# Side-chain requirements of a minibinder against a Nematocida elongation factor

The surface covered by the starting binder consisted of a helix bearing both hydrophobic and acidic side chains, the loop leading into it, and a few residues from earlier in the chain. It belonged to the transcription elongation factor 1 homolog of Nematocida, and the binder was a 77-residue miniprotein that met it with two helices. All structures and outcomes here were computed, each verdict resting on prediction rather than an assay.

Target sequence: MARKKTQRVKRKAPNARAEKRFSCLECNREHTVVCVIESAKNRGTAKCTFCEATHRCQTNRLSQAIDVYADWVDHVEKKSSM

Starting binder: SDAAKARRLRILYEAAREISRELYEIFQNILEFRREARARGASEEDERIYRESRAESRRPHSSAIASLLRMIDEVES

A model of the two together, with the target as the first chain:
């Protein structure tokens, strides 16, 4: 009889930590892209932890990881449609 | 007042987090669509649907963020 109280103990990632929630646009591996935002520099970096593909873009005070990733997607799509 | 400004700024920053969370969820659905389409031999039409879906979700989000940035600037001015 399984215990109902298997509380998944979710480790809270620090807010300043990069999120690892995106698929790489080069190698297509899931959950391998980490986005880091350097607010003082208005810079965002998306990097695949597997294949090392890297994208940088300018950010603003409201930018989140998804904004850096979306910029990378736009960049790739722009090149594809040329 | 300073307290009112701080409260309004926190509201605006929280609104930005909410719409970015929404974009994250939409992107995950779009990526799942692409993954499933590729598993069955994605057509050129499937890839076009993927591209358009992404652009149409991003455009309103970008517009909303731009508006929030202007509102924050007005509160801080």

Below, target residues are always identified as such, and all others belong to the binder. At the outset, Y13, A16, I65, L69 and I72 surrounded target L62, while D73 and E76 paired with target R61. L23 and F27 lay against the target helix, Y24 met target F22, and R54 and R58 formed salt bridges with target D74. Each mutant was built on and compared with the template, meaning the best design up to that point.

## The two binder helices

The first mutant combined S20G in helix 1 with I72M in helix 2, and was predicted to hurt binding severely. In the template, S20 had rested against target Q64 and I72 against target L62, but the mutant could not be placed reliably on the target. Glycine tends to destabilize helices, and a flexible methionine may have fitted less well beside the target leucine. Either mutation could have been responsible, and neither was kept.

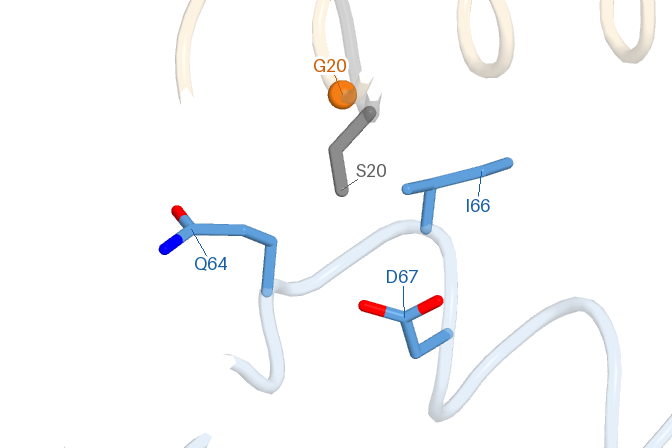
S20G near target Q64, I66 and D67, with the old side chain in gray, the new one in orange and target residues in blue. Only one of the repeated predictions is pictured each time, with dashes for its possible hydrogen bonds; the text follows the consensus of the predictions, so the two can differ.

In terms of predicted binding, Q28M in helix 1 and E44P in helix 2 made the binder superior to the template. Q28 had only grazed target R21 and F22, whereas M28 settled against target F22, plausibly because a nonpolar thioether suits an aromatic ring. Position 44 made no lasting contact in either form. The binder shifted, and contacts of F27 with target Y69 and of R54 with target V73 were lost. Although the credit could not be divided between the mutations, both entered the template.

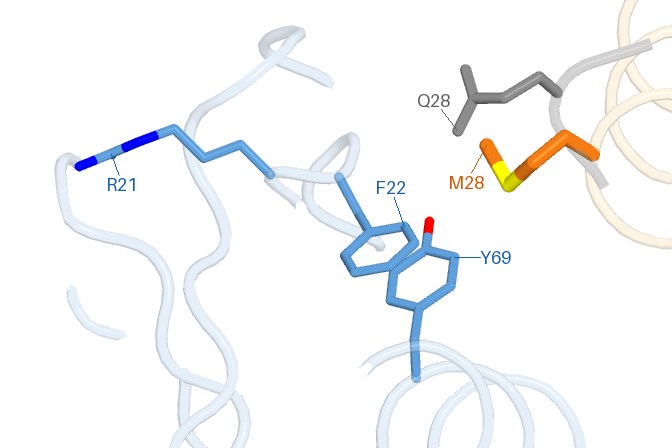
Q28M beside target R21, F22 and Y69.

Against the target, R17P in helix 1 and R54I in helix 2 made for a far worse binder in the calculations. R17 had merely brushed target Q64, while R54 had paired with target D74 and lain against target E77. No dependable arrangement emerged for the mutant. Proline interrupts helical hydrogen bonding and isoleucine cannot form a salt bridge, so both mutations were plausible causes. The template was retained.

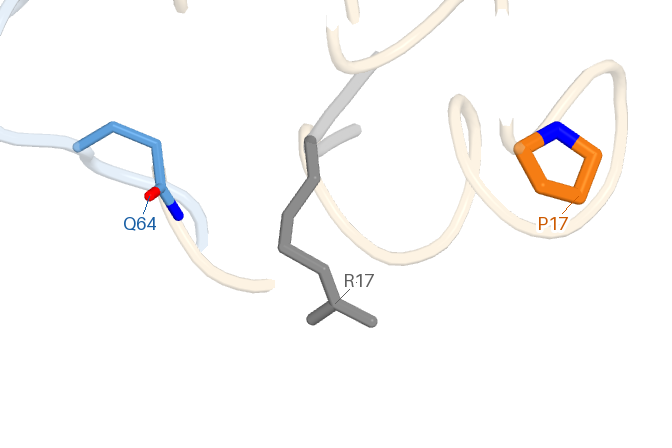
R17P beside target Q64.

## The aromatic centre and the loop before the target helix

With Y24L in helix 1 and D73E near the end of helix 2, the binder was predicted to bind about as tightly as the template. Y24 had lain against target F22 and I66, and D73 had paired with target R61, yet neither replacement kept a steady contact. As the binder shifted, R7 gained a hydrogen bond to the backbone of target N28 but also approached the like charge of target R29. The rearrangement may have offset the losses, and the pair was not adopted.

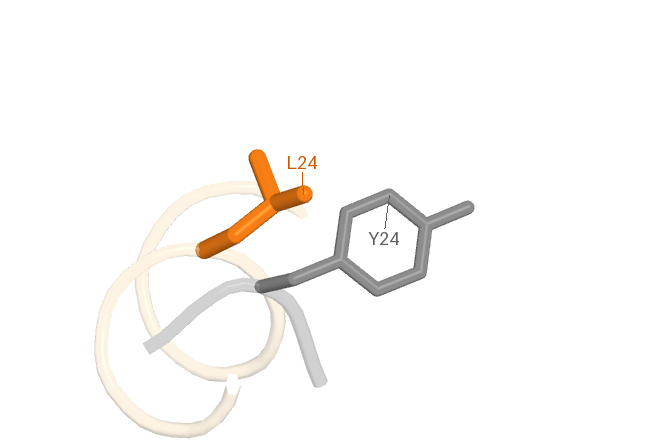
Y24L, with no target residue near enough to be drawn.

When A16V and F27M were engineered into helix 1, the target was expected to find the binder an essentially unchanged partner. V16 kept the alanine's contact with target L62 and also reached target Q64. In a shifted pose, M27 retained the phenylalanine's contacts with target I66 and V73 but lost target A70. Both mutations preserved nonpolar character, which probably explained the tolerance. Neither was carried forward.

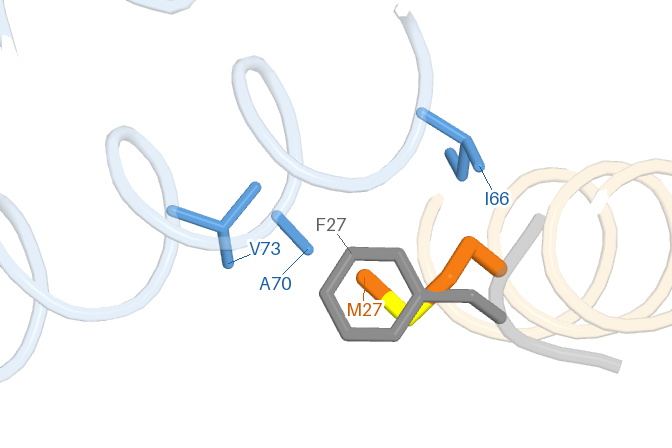
F27M among target I66, A70 and V73.

Our calculations indicated that F27L in helix 1, together with D73E, was roughly neutral toward complex formation. Of target I66, A70 and V73, all covered by F27, the smaller leucine held only target A70. The salt bridge from position 73 to target R61 dwindled to a marginal contact. The binder also moved, and S20 gained a hydrogen bond to target D67 that perhaps compensated. The template stayed as it was.

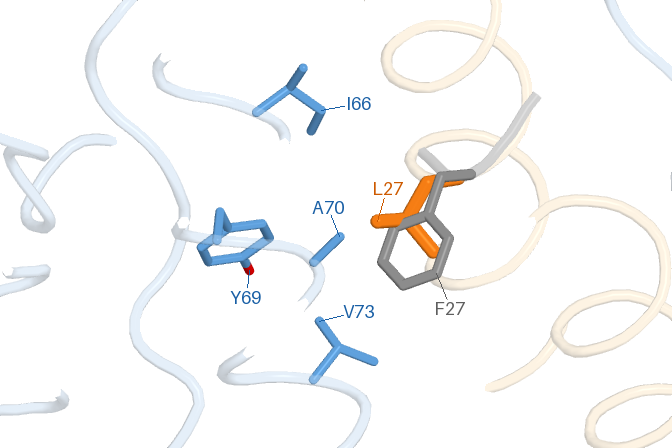
F27L facing target I66, Y69, A70 and V73.

The next mutant carried R17S in helix 1 and L68R in helix 2, and was predicted to hurt binding greatly. R17 and L68 had made only glancing contacts, with target Q64 and L62 respectively, so the old contacts did not explain why no credible complex was obtained. A charge beside the hydrophobic cluster, or serine's weaker preference for helices, might have disturbed the binder itself. Both mutations were discarded.

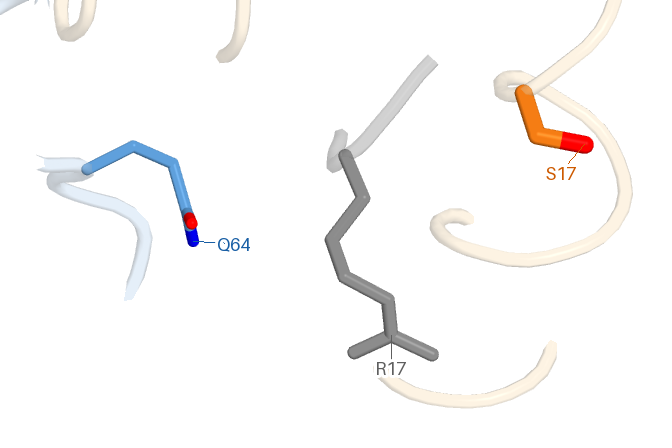
R17S beside target Q64.

## The target's N-terminal segment and helical face

For binding the target, N29S in helix 1 combined with D73E was computed to be superior to the template. N29 had made no persistent contact, but S29 formed hydrogen bonds to the backbone of target K10 and K12, and in the shifted pose I26 met target R11. E73 again only skimmed target R61. A small hydroxyl side chain may have let the target's N-terminal segment approach closely, although neither mutation was tested alone. Both passed into the template.

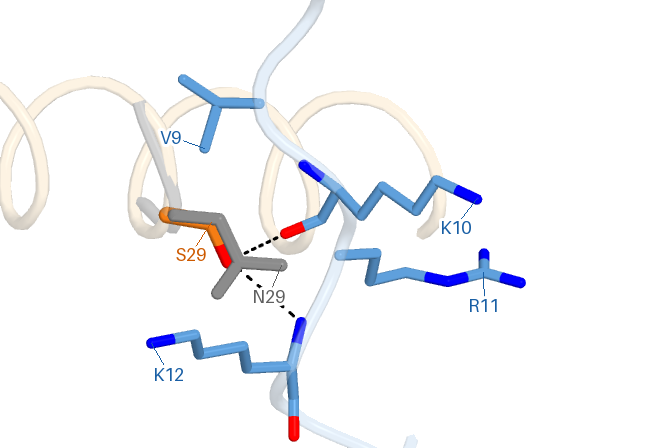
N29S alongside target V9, K10, R11 and K12.

I49E and R58H, both in helix 2, made for a much worse predicted binder. I49 had rested on target Q7, while R58 had lain over target A70, hydrogen-bonded to its backbone and paired with target D74. Neither new residue held a contact, and the binder adopted a different pose. Histidine, shorter and mostly uncharged, was probably a poor substitute beside an aspartate, but the new charge at position 49 could also have contributed. The pair was dropped.

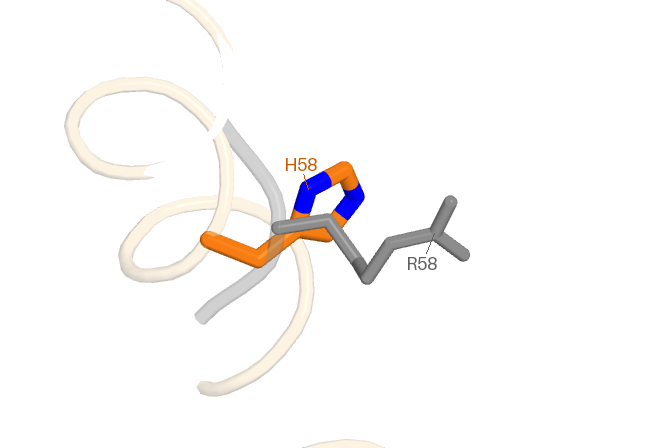
R58H, with no target residue close enough to show.

With L31F in helix 1 and I72V in helix 2, the modelled binder appeared to bind far less tightly. L31 had sat against target Y69 and V73, whereas F31 engaged target F22, S23 and Y69. Position 72 exchanged target L62 for target R61. The binder shifted, separating Y24 from target E19, I26 from target R11 and F33 from target V9. Added bulk at one site, reduced bulk at the other, or both may have spoiled the fit, and the template was kept.

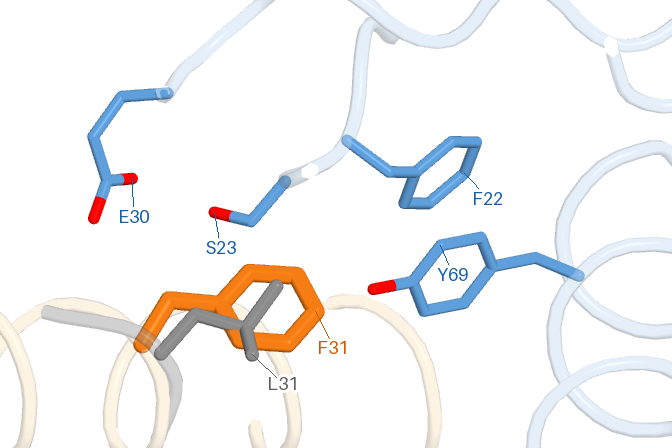
L31F near target F22, S23, E30 and Y69.

Once L23R was introduced into helix 1 and R58T into helix 2, the target was expected to find the binder a looser partner. R23 traded the leucine's contact with target I66 for a salt bridge to target D67, and T58 reached neither target A70 nor target D74. Elsewhere, F27 gained target Y69, Y24 lost target E19, and R54 switched from lying against target E77 to pairing with its charge. The new salt bridges apparently did not repay the losses, so neither mutation was retained.

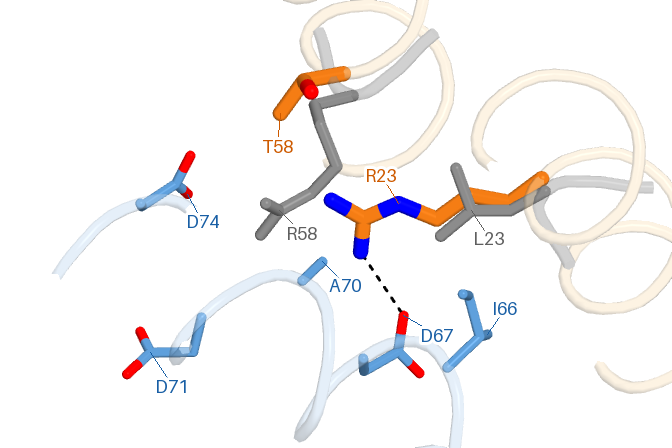
L23R and R58T opposite target I66, D67, A70, D71 and D74.

The calculations indicated that L23F in helix 1, with E45R in helix 2, favored complex formation. F23 kept the contact with target I66 and extended to target A70, whose small side chain presumably left room for a ring. E45 had scarcely reached target K5, and R45 had no stable partner. H61 gained a hydrogen bond to target D67, while S20 left target Q64. Fuller hydrophobic coverage was a reasonable explanation, though not an isolated one, and this mutant became the template.

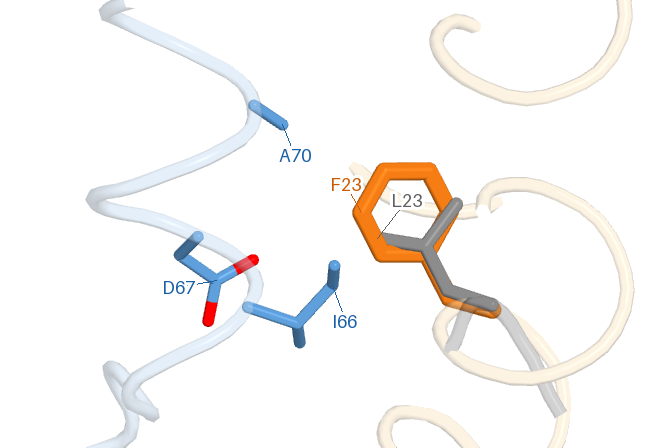
L23F against target I66, D67 and A70.

## The acidic edge and the periphery

The following mutant joined I26E in helix 1 to S62R in helix 2, and left predicted binding about the same. Position 26 had no steady contact in this template and gained none as glutamate. R62, unlike the serine, formed a salt bridge with target D74. Because R54 and R58 already served that aspartate, another arginine may have had little to add. The pair was not taken up.

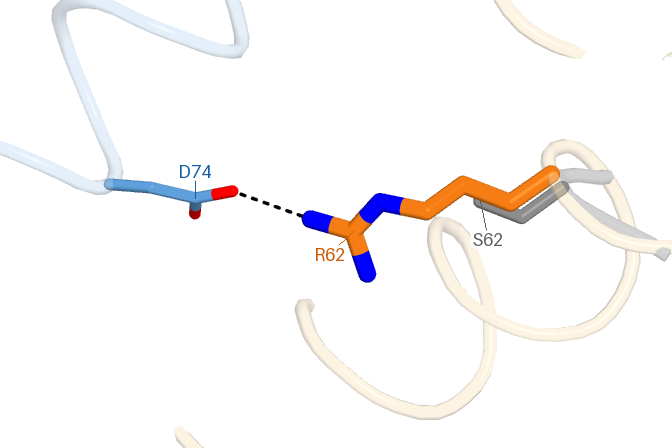
S62R beside target D74.

In terms of computed binding, I26E with H61N in helix 2 made the binder far inferior to the template. H61 had been hydrogen-bonded to target D67, I26 had had no lasting partner, and the mutant yielded no trustworthy pose. Since I26E had been tolerated alongside S62R, suspicion fell on H61N, whose shorter side chain might not have reproduced the histidine's geometry. The template was unchanged.

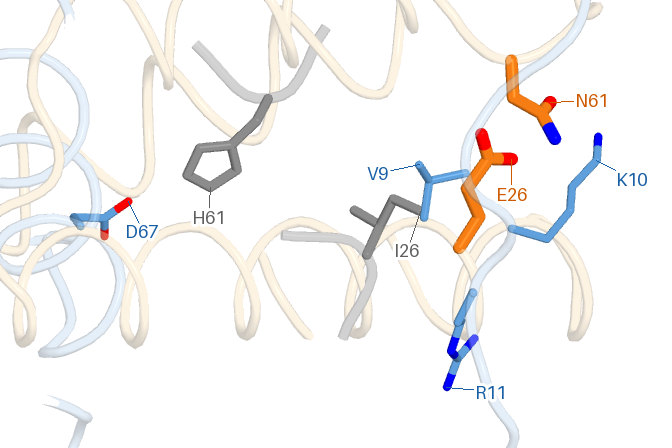
H61N and I26E with target V9, K10, R11 and D67.

D2P and I19V, both in helix 1, made for an essentially unchanged binder in the predictions. Neither position engaged the target steadily before or after mutation. Proline is usually accommodated at the very start of a helix, and valine is a conservative replacement for isoleucine, which may have accounted for the result. Neither was kept.

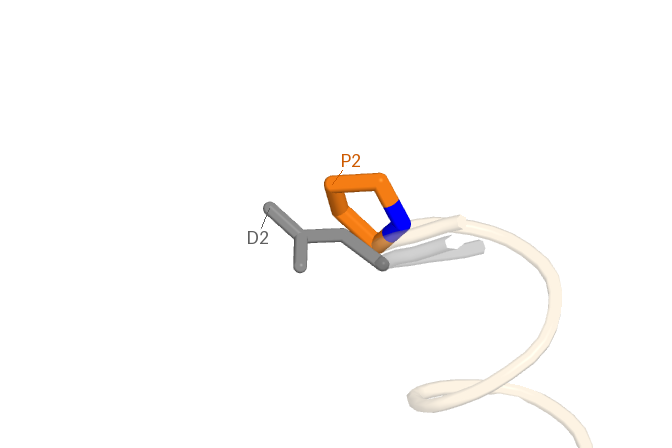
D2P, with no target residue within drawing distance.

With I19V and H61N together, the binder was predicted to bind much less tightly. I19 had held no regular contact, whereas H61 had bonded to target D67, and the mutant could not be positioned with confidence. H61N had now accompanied a large loss with each of two partner mutations that were tolerated elsewhere. This strongly implicated the histidine, possibly through its hydrogen bond, and the template was retained.

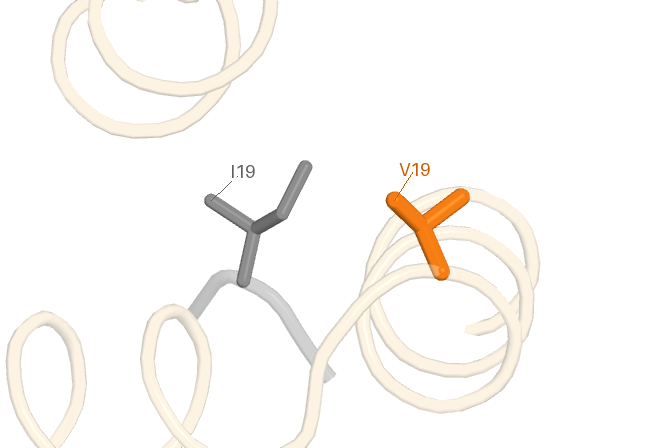
I19V, with no target residue near enough to appear.

When E25L was placed in helix 1 and L69T in helix 2, the target was expected to find the binder about as tight a partner as before. L25 met target R11 and P14, where the glutamate had made no steady contact. T69 gave up the leucine's hold on target N60 and L62, only brushing the latter. Y24 also gained target A18, and I72 gained target R61. Gains and losses may have cancelled, and the pair was not adopted.

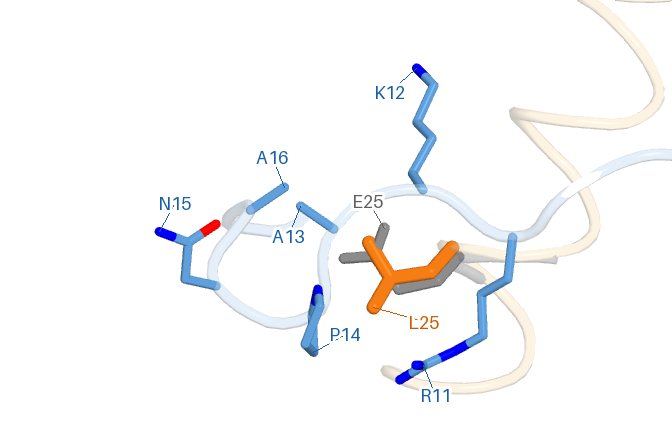
E25L beside the target segment from R11 to A16.

Our calculations indicated that M28I in helix 1 and R54H in helix 2 strongly disfavored complex formation. M28 had rested on target F22, and R54 had engaged target D74 and E77. Neither replacement maintained a contact, and the binder sat differently on the target. Both side chains had less reach, and histidine also lacked a dependable positive charge, so either could have been at fault. Both were rejected.

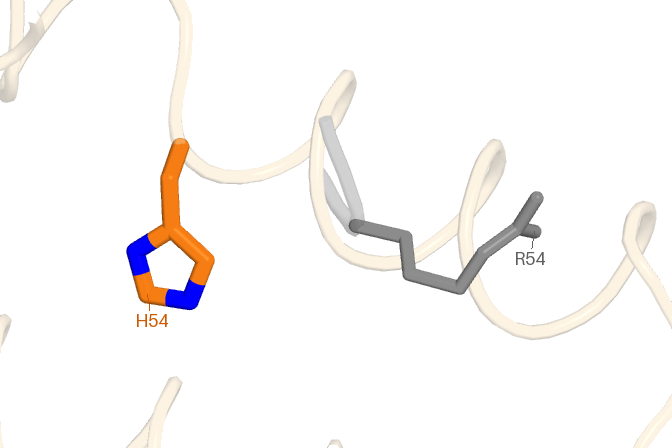
R54H, with no target residue close enough to be drawn.

## The interface as a whole

The best design overall was the template carrying L23F, Q28M, N29S, E44P, E45R and D73E. It was predicted to bind far better than the starting design, and its interface was modelled with confidence.

Final binder: SDAAKARRLRILYEAAREISREFYEIFMSILEFRREARARGASPRDERIYRESRAESRRPHSSAIASLLRMIEEVES

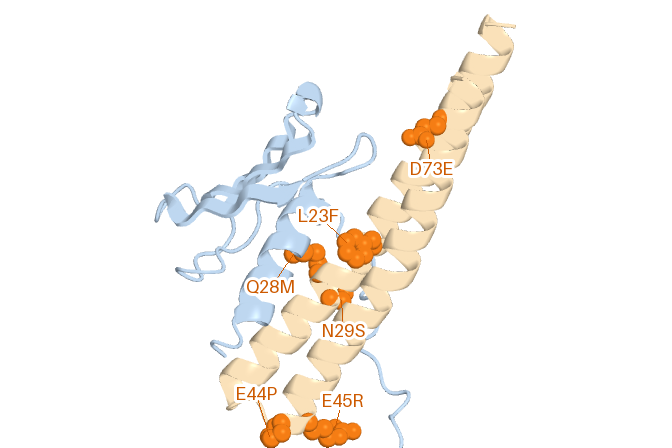
The final complex, with the target in pale blue, the binder in pale orange and side chains that differ from the start as orange spheres.

The predictions favored a nonpolar face on helix 1, with F23, F27 and L31 covering target I66, Y69, A70 and V73, and Y24 and M28 meeting target F22. Positions 24 and 27 accepted other nonpolar residues in the pairs tried. A second cluster, formed by Y13, A16, I65, L69 and I72, enclosed target L62, beside a salt bridge from E76 to target R61. In the N-terminal segment, target V9 was held by I30, F33 and S53, although the earlier hydrogen bonds of S29 were not among the final contacts.

Along the acidic side of the target helix, the predictions favored histidine at position 61 for target D67, long cationic side chains at 54 and 58 for target D74, and R34 and Y50 for target E77. An additional arginine at 62 brought no evident benefit. The clearest mutation to avoid was H61N. Every mutant that replaced R17, R54, R58 or I72 also had weaker predicted binding, though each carried a second mutation that could have shared the blame. Overall, the calculations favored well-fitted hydrophobic side chains over the target's helix and loop, bordered by hydrogen-bond donors and positive charges long enough to reach its carboxylates.